An arginine on a short helix stands out at this site on the Immunity protein 35 domain-containing protein of an Armatimonadota bacterium. The starting binder, a 123-residue nanobody, surrounds it with side chains from CDR1, CDR2 and the framework, while CDR3 reaches across to neighbouring target loops. All structures and binding changes here are computed by a model, and none is measured.

Target sequence: MDETSPAVVGPVFRVTVPVTEKAAYDAVAEYLAHRTQHMELVIHQKPEFGLWIYYYQSAKYLRTHDISWALAGNGPILLDVTTGEAFLTGTAEPPAHYIAAYIRSRASKNGAVLGTDTMLGK

Starting nanobody: QVQLVESGGGLVQAGGSLRLSCAASGSLDIVLMKGWYRQAPGKERELVAAIFVTGRTDYADSVKGRFTISRDNAKNTVYLQMNSLKPEDTAVYYCNFNDLRFSGGLYVVVEYWGKGTPVTVSS

Residues are numbered sequentially along each chain, without an antibody numbering scheme, which makes that arginine the target's Arg63. Each design is built on the template, the best design so far, and compared with it.

R56N is predicted to leave the binder about as sticky toward the target as before. In CDR2, Arg56 forms a salt bridge with the target's Glu40 but also lies near the positive charge of target Arg63. Asparagine keeps no stable contact, so losing the attraction may be offset by relieving the repulsion. The starting nanobody remains the template.

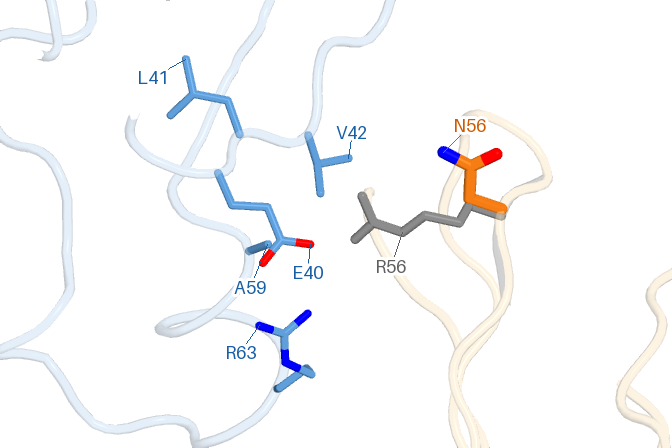
R56N near target Glu40 and Arg63, with the old side chain in gray, the new one in orange and target residues in blue. Only one of the repeated predictions is pictured each time, with dashes for its possible hydrogen bonds; the text goes by what most predictions agree on, which may be fewer bonds.

In this binder, L32S+F52T sharply reduces predicted binding. Leu32 in CDR1 rests on the target's Leu62, and Phe52 in CDR2 covers target Val42, Leu62 and Arg63. With serine and threonine in their place, the binder cannot be positioned reliably. Small polar side chains probably cover this hydrophobic patch poorly, though the two effects cannot be separated.

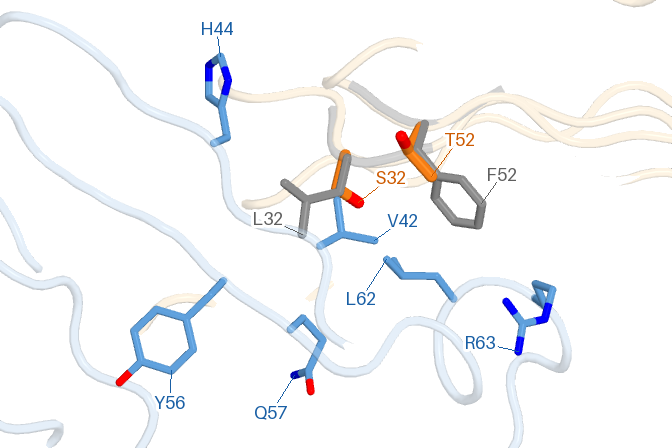
L32S+F52T laid onto the template's pose, beside target Val42, Leu62 and Arg63.

Carrying M33E+E111A, the nanobody is expected to be a far weaker binder than the template. Met33 in CDR1 lies against the target's Leu62 and Arg63, and Glu111 in CDR3 against its His65. The variant's binding geometry is too uncertain to read. Glutamate might look like a partner for Arg63, but burying a charge against Leu62 could be costly, and alanine offers His65 less surface.

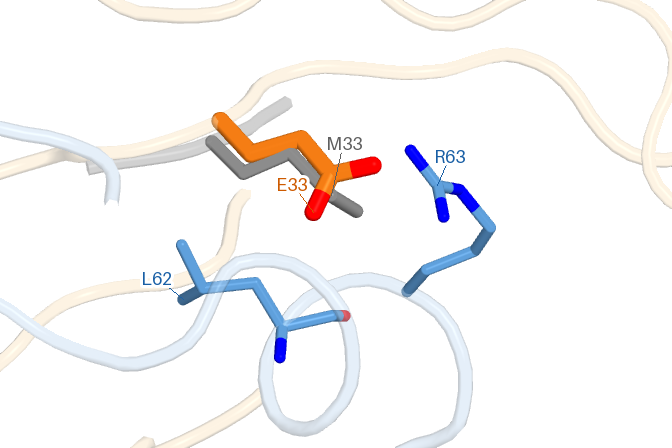
M33E beside target Leu62 and Arg63.

D58Y is predicted to be a large setback. Asp58 in CDR2 makes a salt bridge with the target's Arg63, whereas tyrosine only leans against that residue. Removing the acid also ends a like-charge approach to target Glu40, apparently without enough benefit. This single mutation suggests that the charge pair with Arg63 is worth much more than aromatic packing.

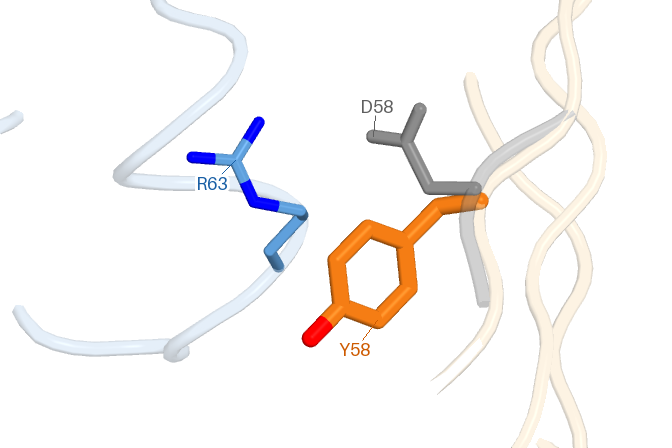
D58Y beside target Arg63.

Of the template and the V53T+E111P variant, the better predicted binder is the variant. In CDR2, threonine keeps valine's branched shape and its packing against the target's His44, and adds a hydrogen bond to it. Pro111 sits against target His65 as glutamate did, and may stiffen the end of CDR3. The binder's Leu32 also reaches target His44, and its Thr54 meets target Tyr25. Either mutation could be responsible, and both enter the template.

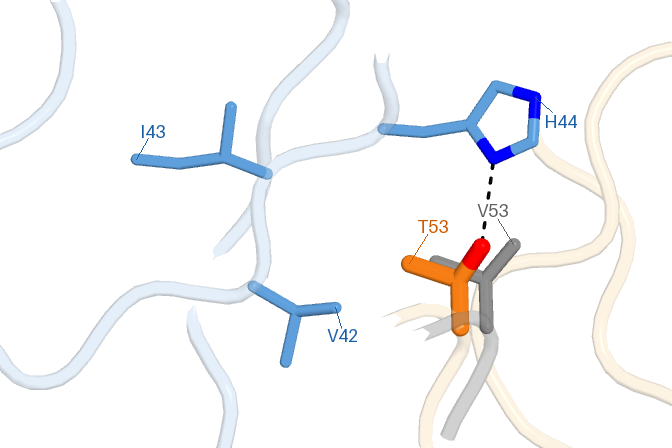
V53T beside target Val42, Ile43 and His44.

The T53L variant shows a large loss of predicted affinity. Leucine lacks the hydroxyl that Thr53 offers the target's His44, and no dependable complex emerges. The missing hydrogen bond and the extra bulk against the target strand are both plausible causes.

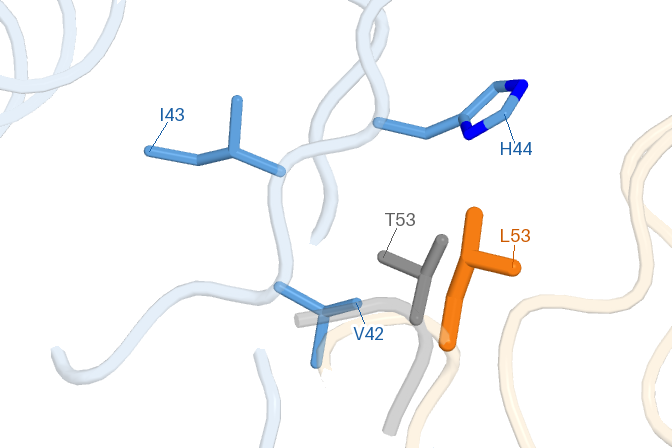
T53L beside target Val42, Ile43 and His44.

L32R+F102L renders the modelled binder far less sticky. In the template, Leu32 nestles among the target's Val42, His44 and Leu62, while Phe102 in CDR3 lies over its Thr91, Glu93, Pro94 and Pro95. The variant has no trustworthy placement. Arginine may bring too much length and charge to a largely nonpolar spot, and leucine lacks the flat ring that packs well against prolines.

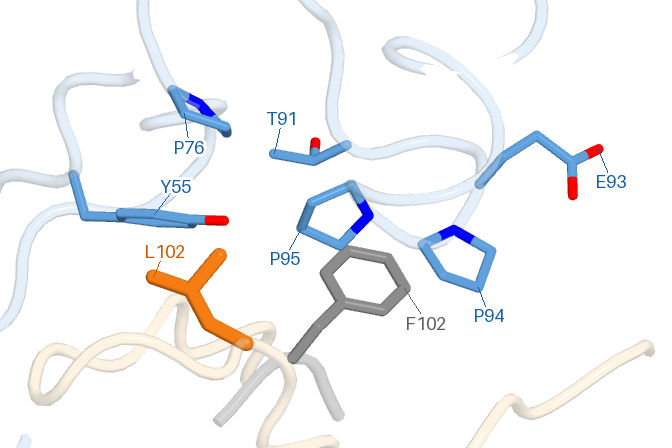
F102L beside target Thr91, Glu93, Pro94 and Pro95.

In this binder, V31F reduces computed binding. Val31 in CDR1 only grazes the target's His44, and phenylalanine finds no lasting partner. Its neighbours change, however: the binder's Ile30 leaves target His44 and Tyr55, while its Asp29 gains a backbone hydrogen bond to His44. The cost seems indirect, with the larger ring rearranging CDR1.

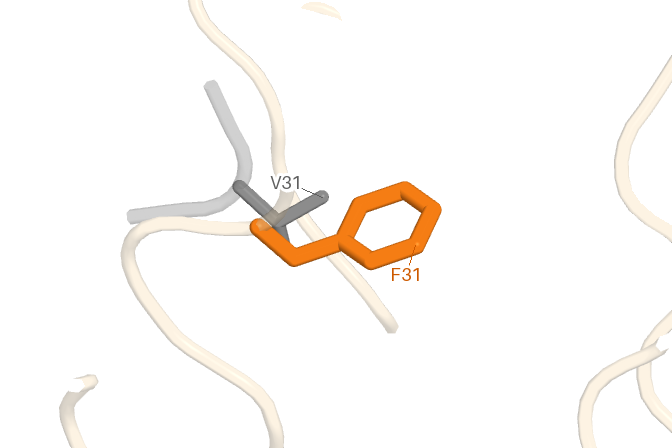
V31F, with no target residue close enough to be drawn.

Carrying I30M+R56Y, the nanobody is expected to bind about as well as the template. Methionine preserves Ile30's packing on the target's His44 and Tyr55 but not on Lys46. Tyr56 gives up the salt bridge to target Glu40 and merely brushes Arg63. As with asparagine, an uncharged residue at position 56 appears tolerable. Neither mutation is kept.

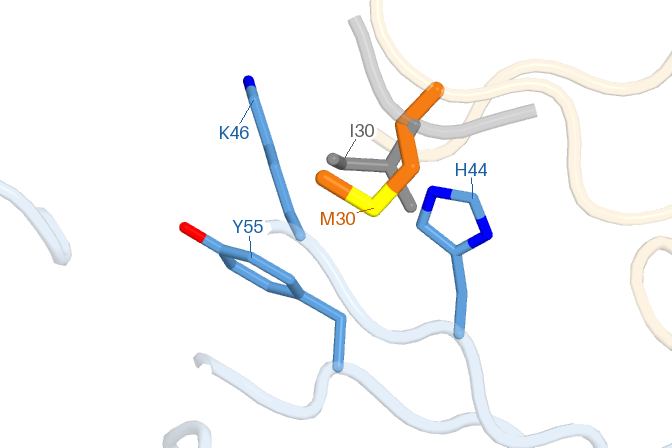
I30M beside target His44, Lys46 and Tyr55.

R56K is predicted to be a wash. Lysine retains the salt bridge with the target's Glu40 and no longer sits close to its Arg63. That looks favorable yet brings no clear gain, which suggests that the charge interactions at position 56 count for little. Arg56 stays in the template.

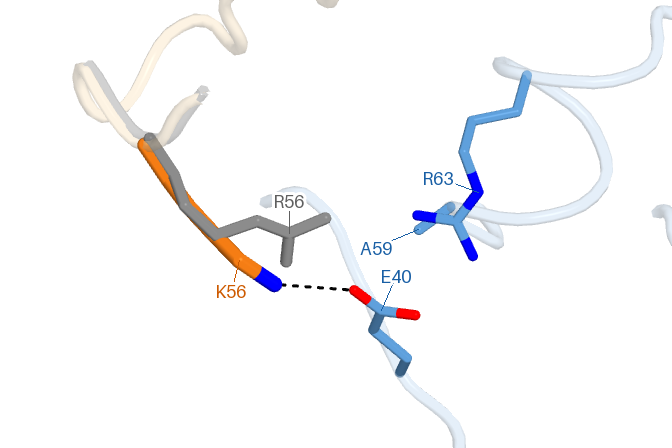
R56K near target Glu40, Ala59 and Arg63.

Between the template and the L100P variant, the better modelled binder is the template, by a wide margin. Leu100 in CDR3 lies against the target's Tyr55 and Gln57, and proline holds neither. The binder's Phe102 also loses target Pro95, and its Leu32 loses target His44. Beyond removing a hydrophobic contact, proline restricts the backbone and may distort the loop.

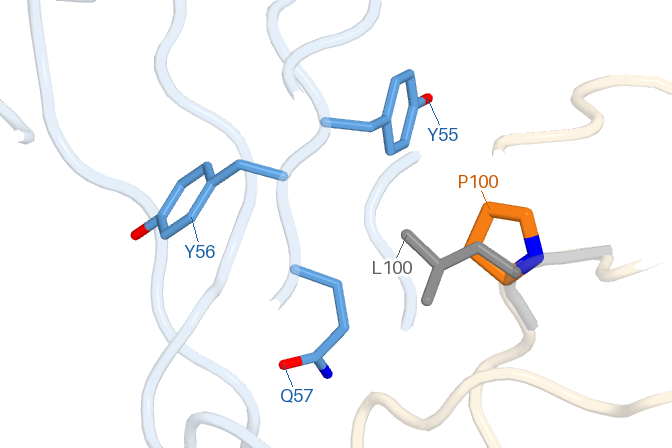
L100P beside target Tyr55, Tyr56 and Gln57.

For the I30M+T53K variant, predicted affinity falls steeply. Met30 again touches the target's His44 and Tyr55, while Lys53 rests on His44 without threonine's hydrogen bond. The binder's Thr54 loses target Tyr25, and its Asn98 stops packing on target Leu62. Since I30M is tolerated alongside R56Y, lysine is the likelier cause, in keeping with leucine's poor showing at position 53.

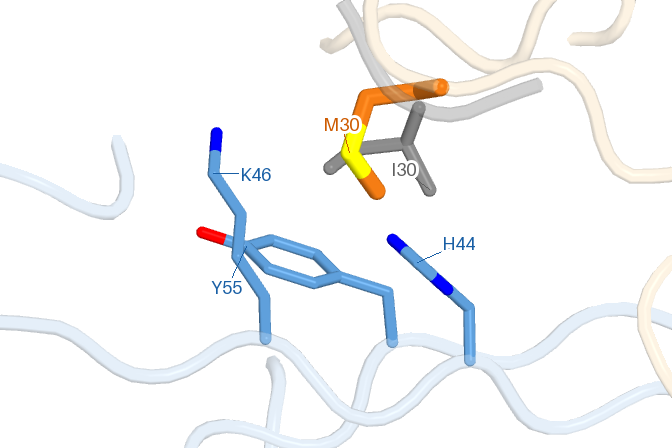
I30M, from the I30M+T53K design, beside target His44, Lys46 and Tyr55.

L32H+F102K is predicted to make the binder much less sticky. It replaces the leucine facing the target's Val42, His44 and Leu62 with a polar ring, and the phenylalanine over its Pro94 and Pro95 with a flexible, charged chain. The complex is too uncertain to show whether lysine finds target Glu93. Lost hydrophobic packing is a reasonable explanation, but each mutation's share is unknown.

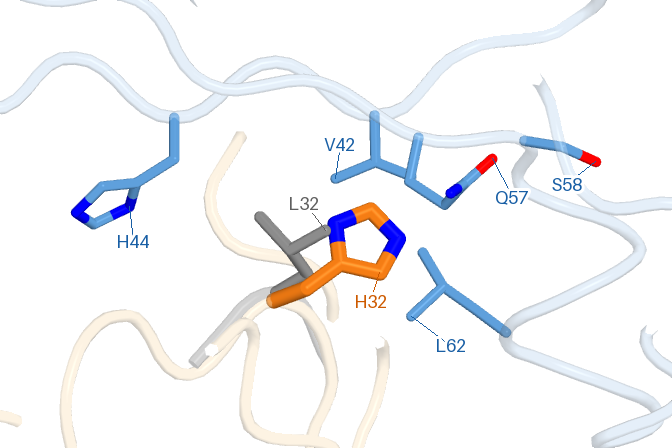
L32H laid onto the template's pose, near target Val42, His44 and Leu62.

In this binder, L106M+P111Y lowers predicted binding. Leu106 in CDR3 hardly reaches the target's Ala72, and methionine makes no persistent contact. Tyr111 keeps proline's contact with target His65 and adds Tyr61, while the framework's Tyr37 gains a hydrogen bond to His65. However, the binder's Val109 loses its backbone hydrogen bond to Tyr61. The added contacts may come at the expense of CDR3's shape.

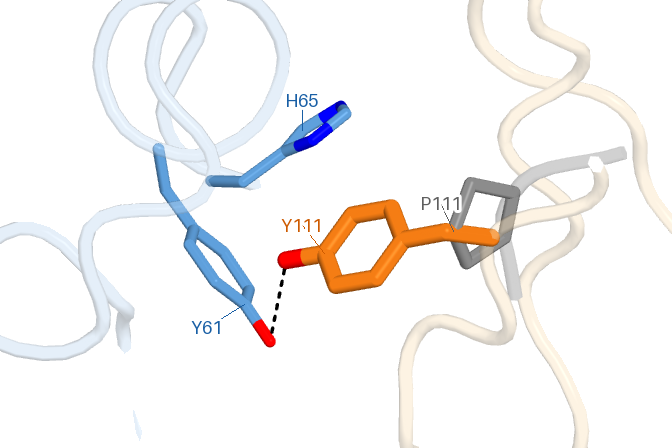
P111Y beside target Tyr61 and His65.

Carrying G105L, the nanobody is expected to be a stronger binder than the template. Gly105 in CDR3 skims the target's Thr91, and leucine has no steady partner, so direct contacts do not explain the gain. The binder's Phe102 shifts from target Thr91 to Ala92 and its Phe52 picks up target Ala59, while its Leu32 and Thr54 release His44 and Tyr25, respectively. Replacing a flexible glycine may help settle the loop. G105L joins the template.

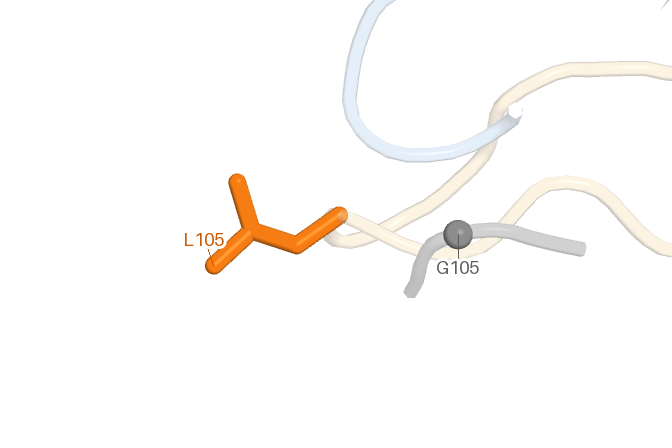
G105L, with the old binder laid onto the new pose and no target residue close enough to be drawn.

F102Y is computed to be a setback. Phe102 lies on the target's Ala92, Glu93 and Pro94. Tyrosine hydrogen-bonds to the backbone of target Thr91, Ala92 and Glu93 and packs as far as Pro95. Across the interface, though, the binder's Met33 loses target Arg63, and its Phe52 loses target Ala59 and Leu62. Satisfying the hydroxyl may draw the nanobody away from that helix.

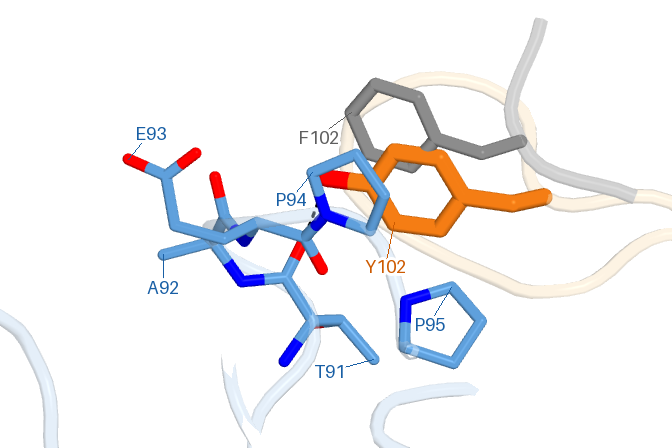
F102Y beside the target stretch from Thr91 to Pro95.

Of the template and the Y107H variant, the template is by far the better predicted binder. Tyr107 in CDR3 spans the target's Asn74, Pro76, Thr91 and Pro95, whereas histidine retains only Pro95. The smaller, more polar ring seems unable to bridge these separate stretches of the target.

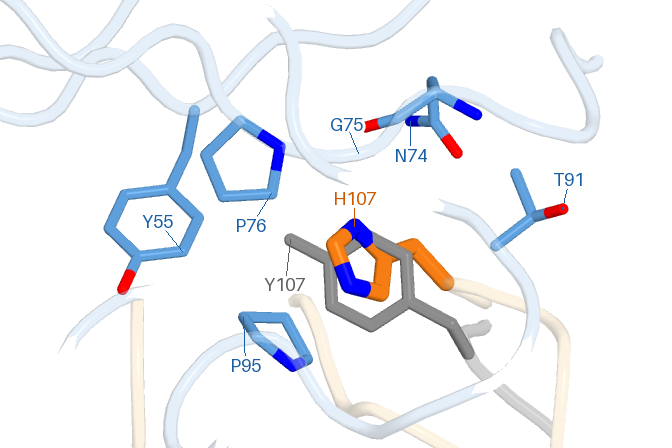
Y107H among target Asn74, Pro76, Thr91 and Pro95.

The M33Q+V109I variant gives a large drop in predicted affinity. Gln33 keeps methionine's contact with the target's Leu62 but loses Arg63, as does the binder's Phe52. In CDR3, Ile109 keeps valine's packing on target Tyr61 and Leu62, adding Gln57 and a backbone hydrogen bond to Tyr61. Poorer packing around Arg63 is a plausible cause, although crowding by isoleucine cannot be excluded.

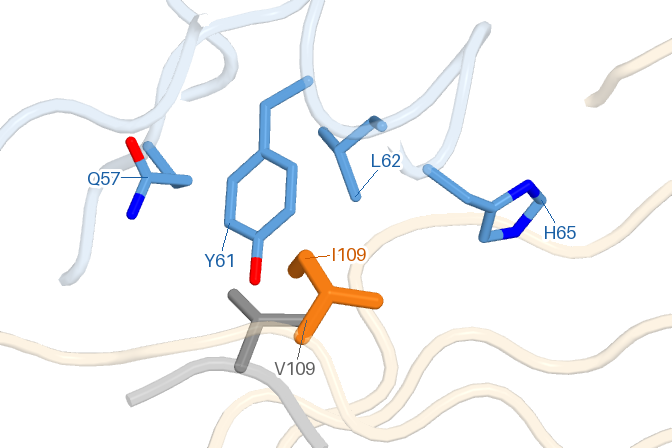
V109I beside target Gln57, Tyr61 and Leu62.

The best design overall carries V53T+G105L+E111P. It is predicted to bind far better than the starting nanobody, and its interface is modelled with confidence.

Final nanobody: QVQLVESGGGLVQAGGSLRLSCAASGSLDIVLMKGWYRQAPGKERELVAAIFTTGRTDYADSVKGRFTISRDNAKNTVYLQMNSLKPEDTAVYYCNFNDLRFSGLLYVVVPYWGKGTPVTVSS

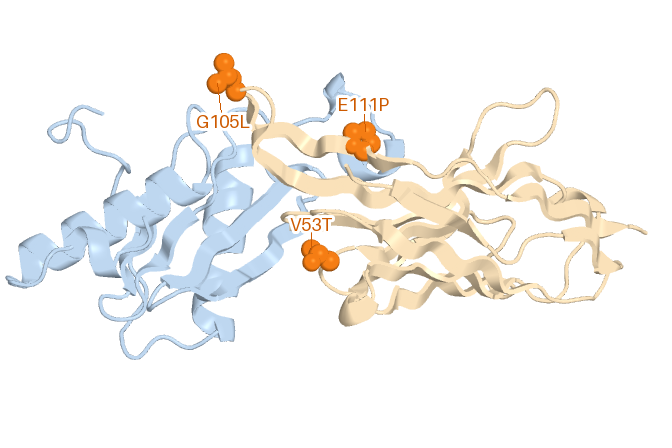
The whole final complex, with the target in pale blue, the binder in pale orange and the side chains of V53T+G105L+E111P as orange spheres.

The predictions favor a binder that encloses the target's Leu62 and Arg63 with hydrophobic side chains and offers the arginine an acid. Asp58 supplies the charge, and Leu32, Met33 and Phe52 supply the packing, although the evidence for those three comes only from paired mutations. At the target's His44, they favor a small hydrogen-bonding residue, Thr53, over longer side chains. Target His65 is held by the binder's Tyr37, Asn96, Asn98, Pro111 and Trp113, of which only position 111 is varied here.

In CDR3, the predictions favor leucine at 100 against target Tyr55, phenylalanine at 102 over target Pro94, and tyrosine at 107 between target Pro76 and Pro95. Leucine is preferred to glycine at 105, perhaps for the loop's shape. Binder position 56 is permissive, and position 30 appears to accept methionine. The changes to avoid are polar or charged residues in the hydrophobic patch, loss of the acid at 58, extra bulk at 31 or 53, proline at 100, and new contacts that come at the cost of packing around the target's Leu62 and Arg63.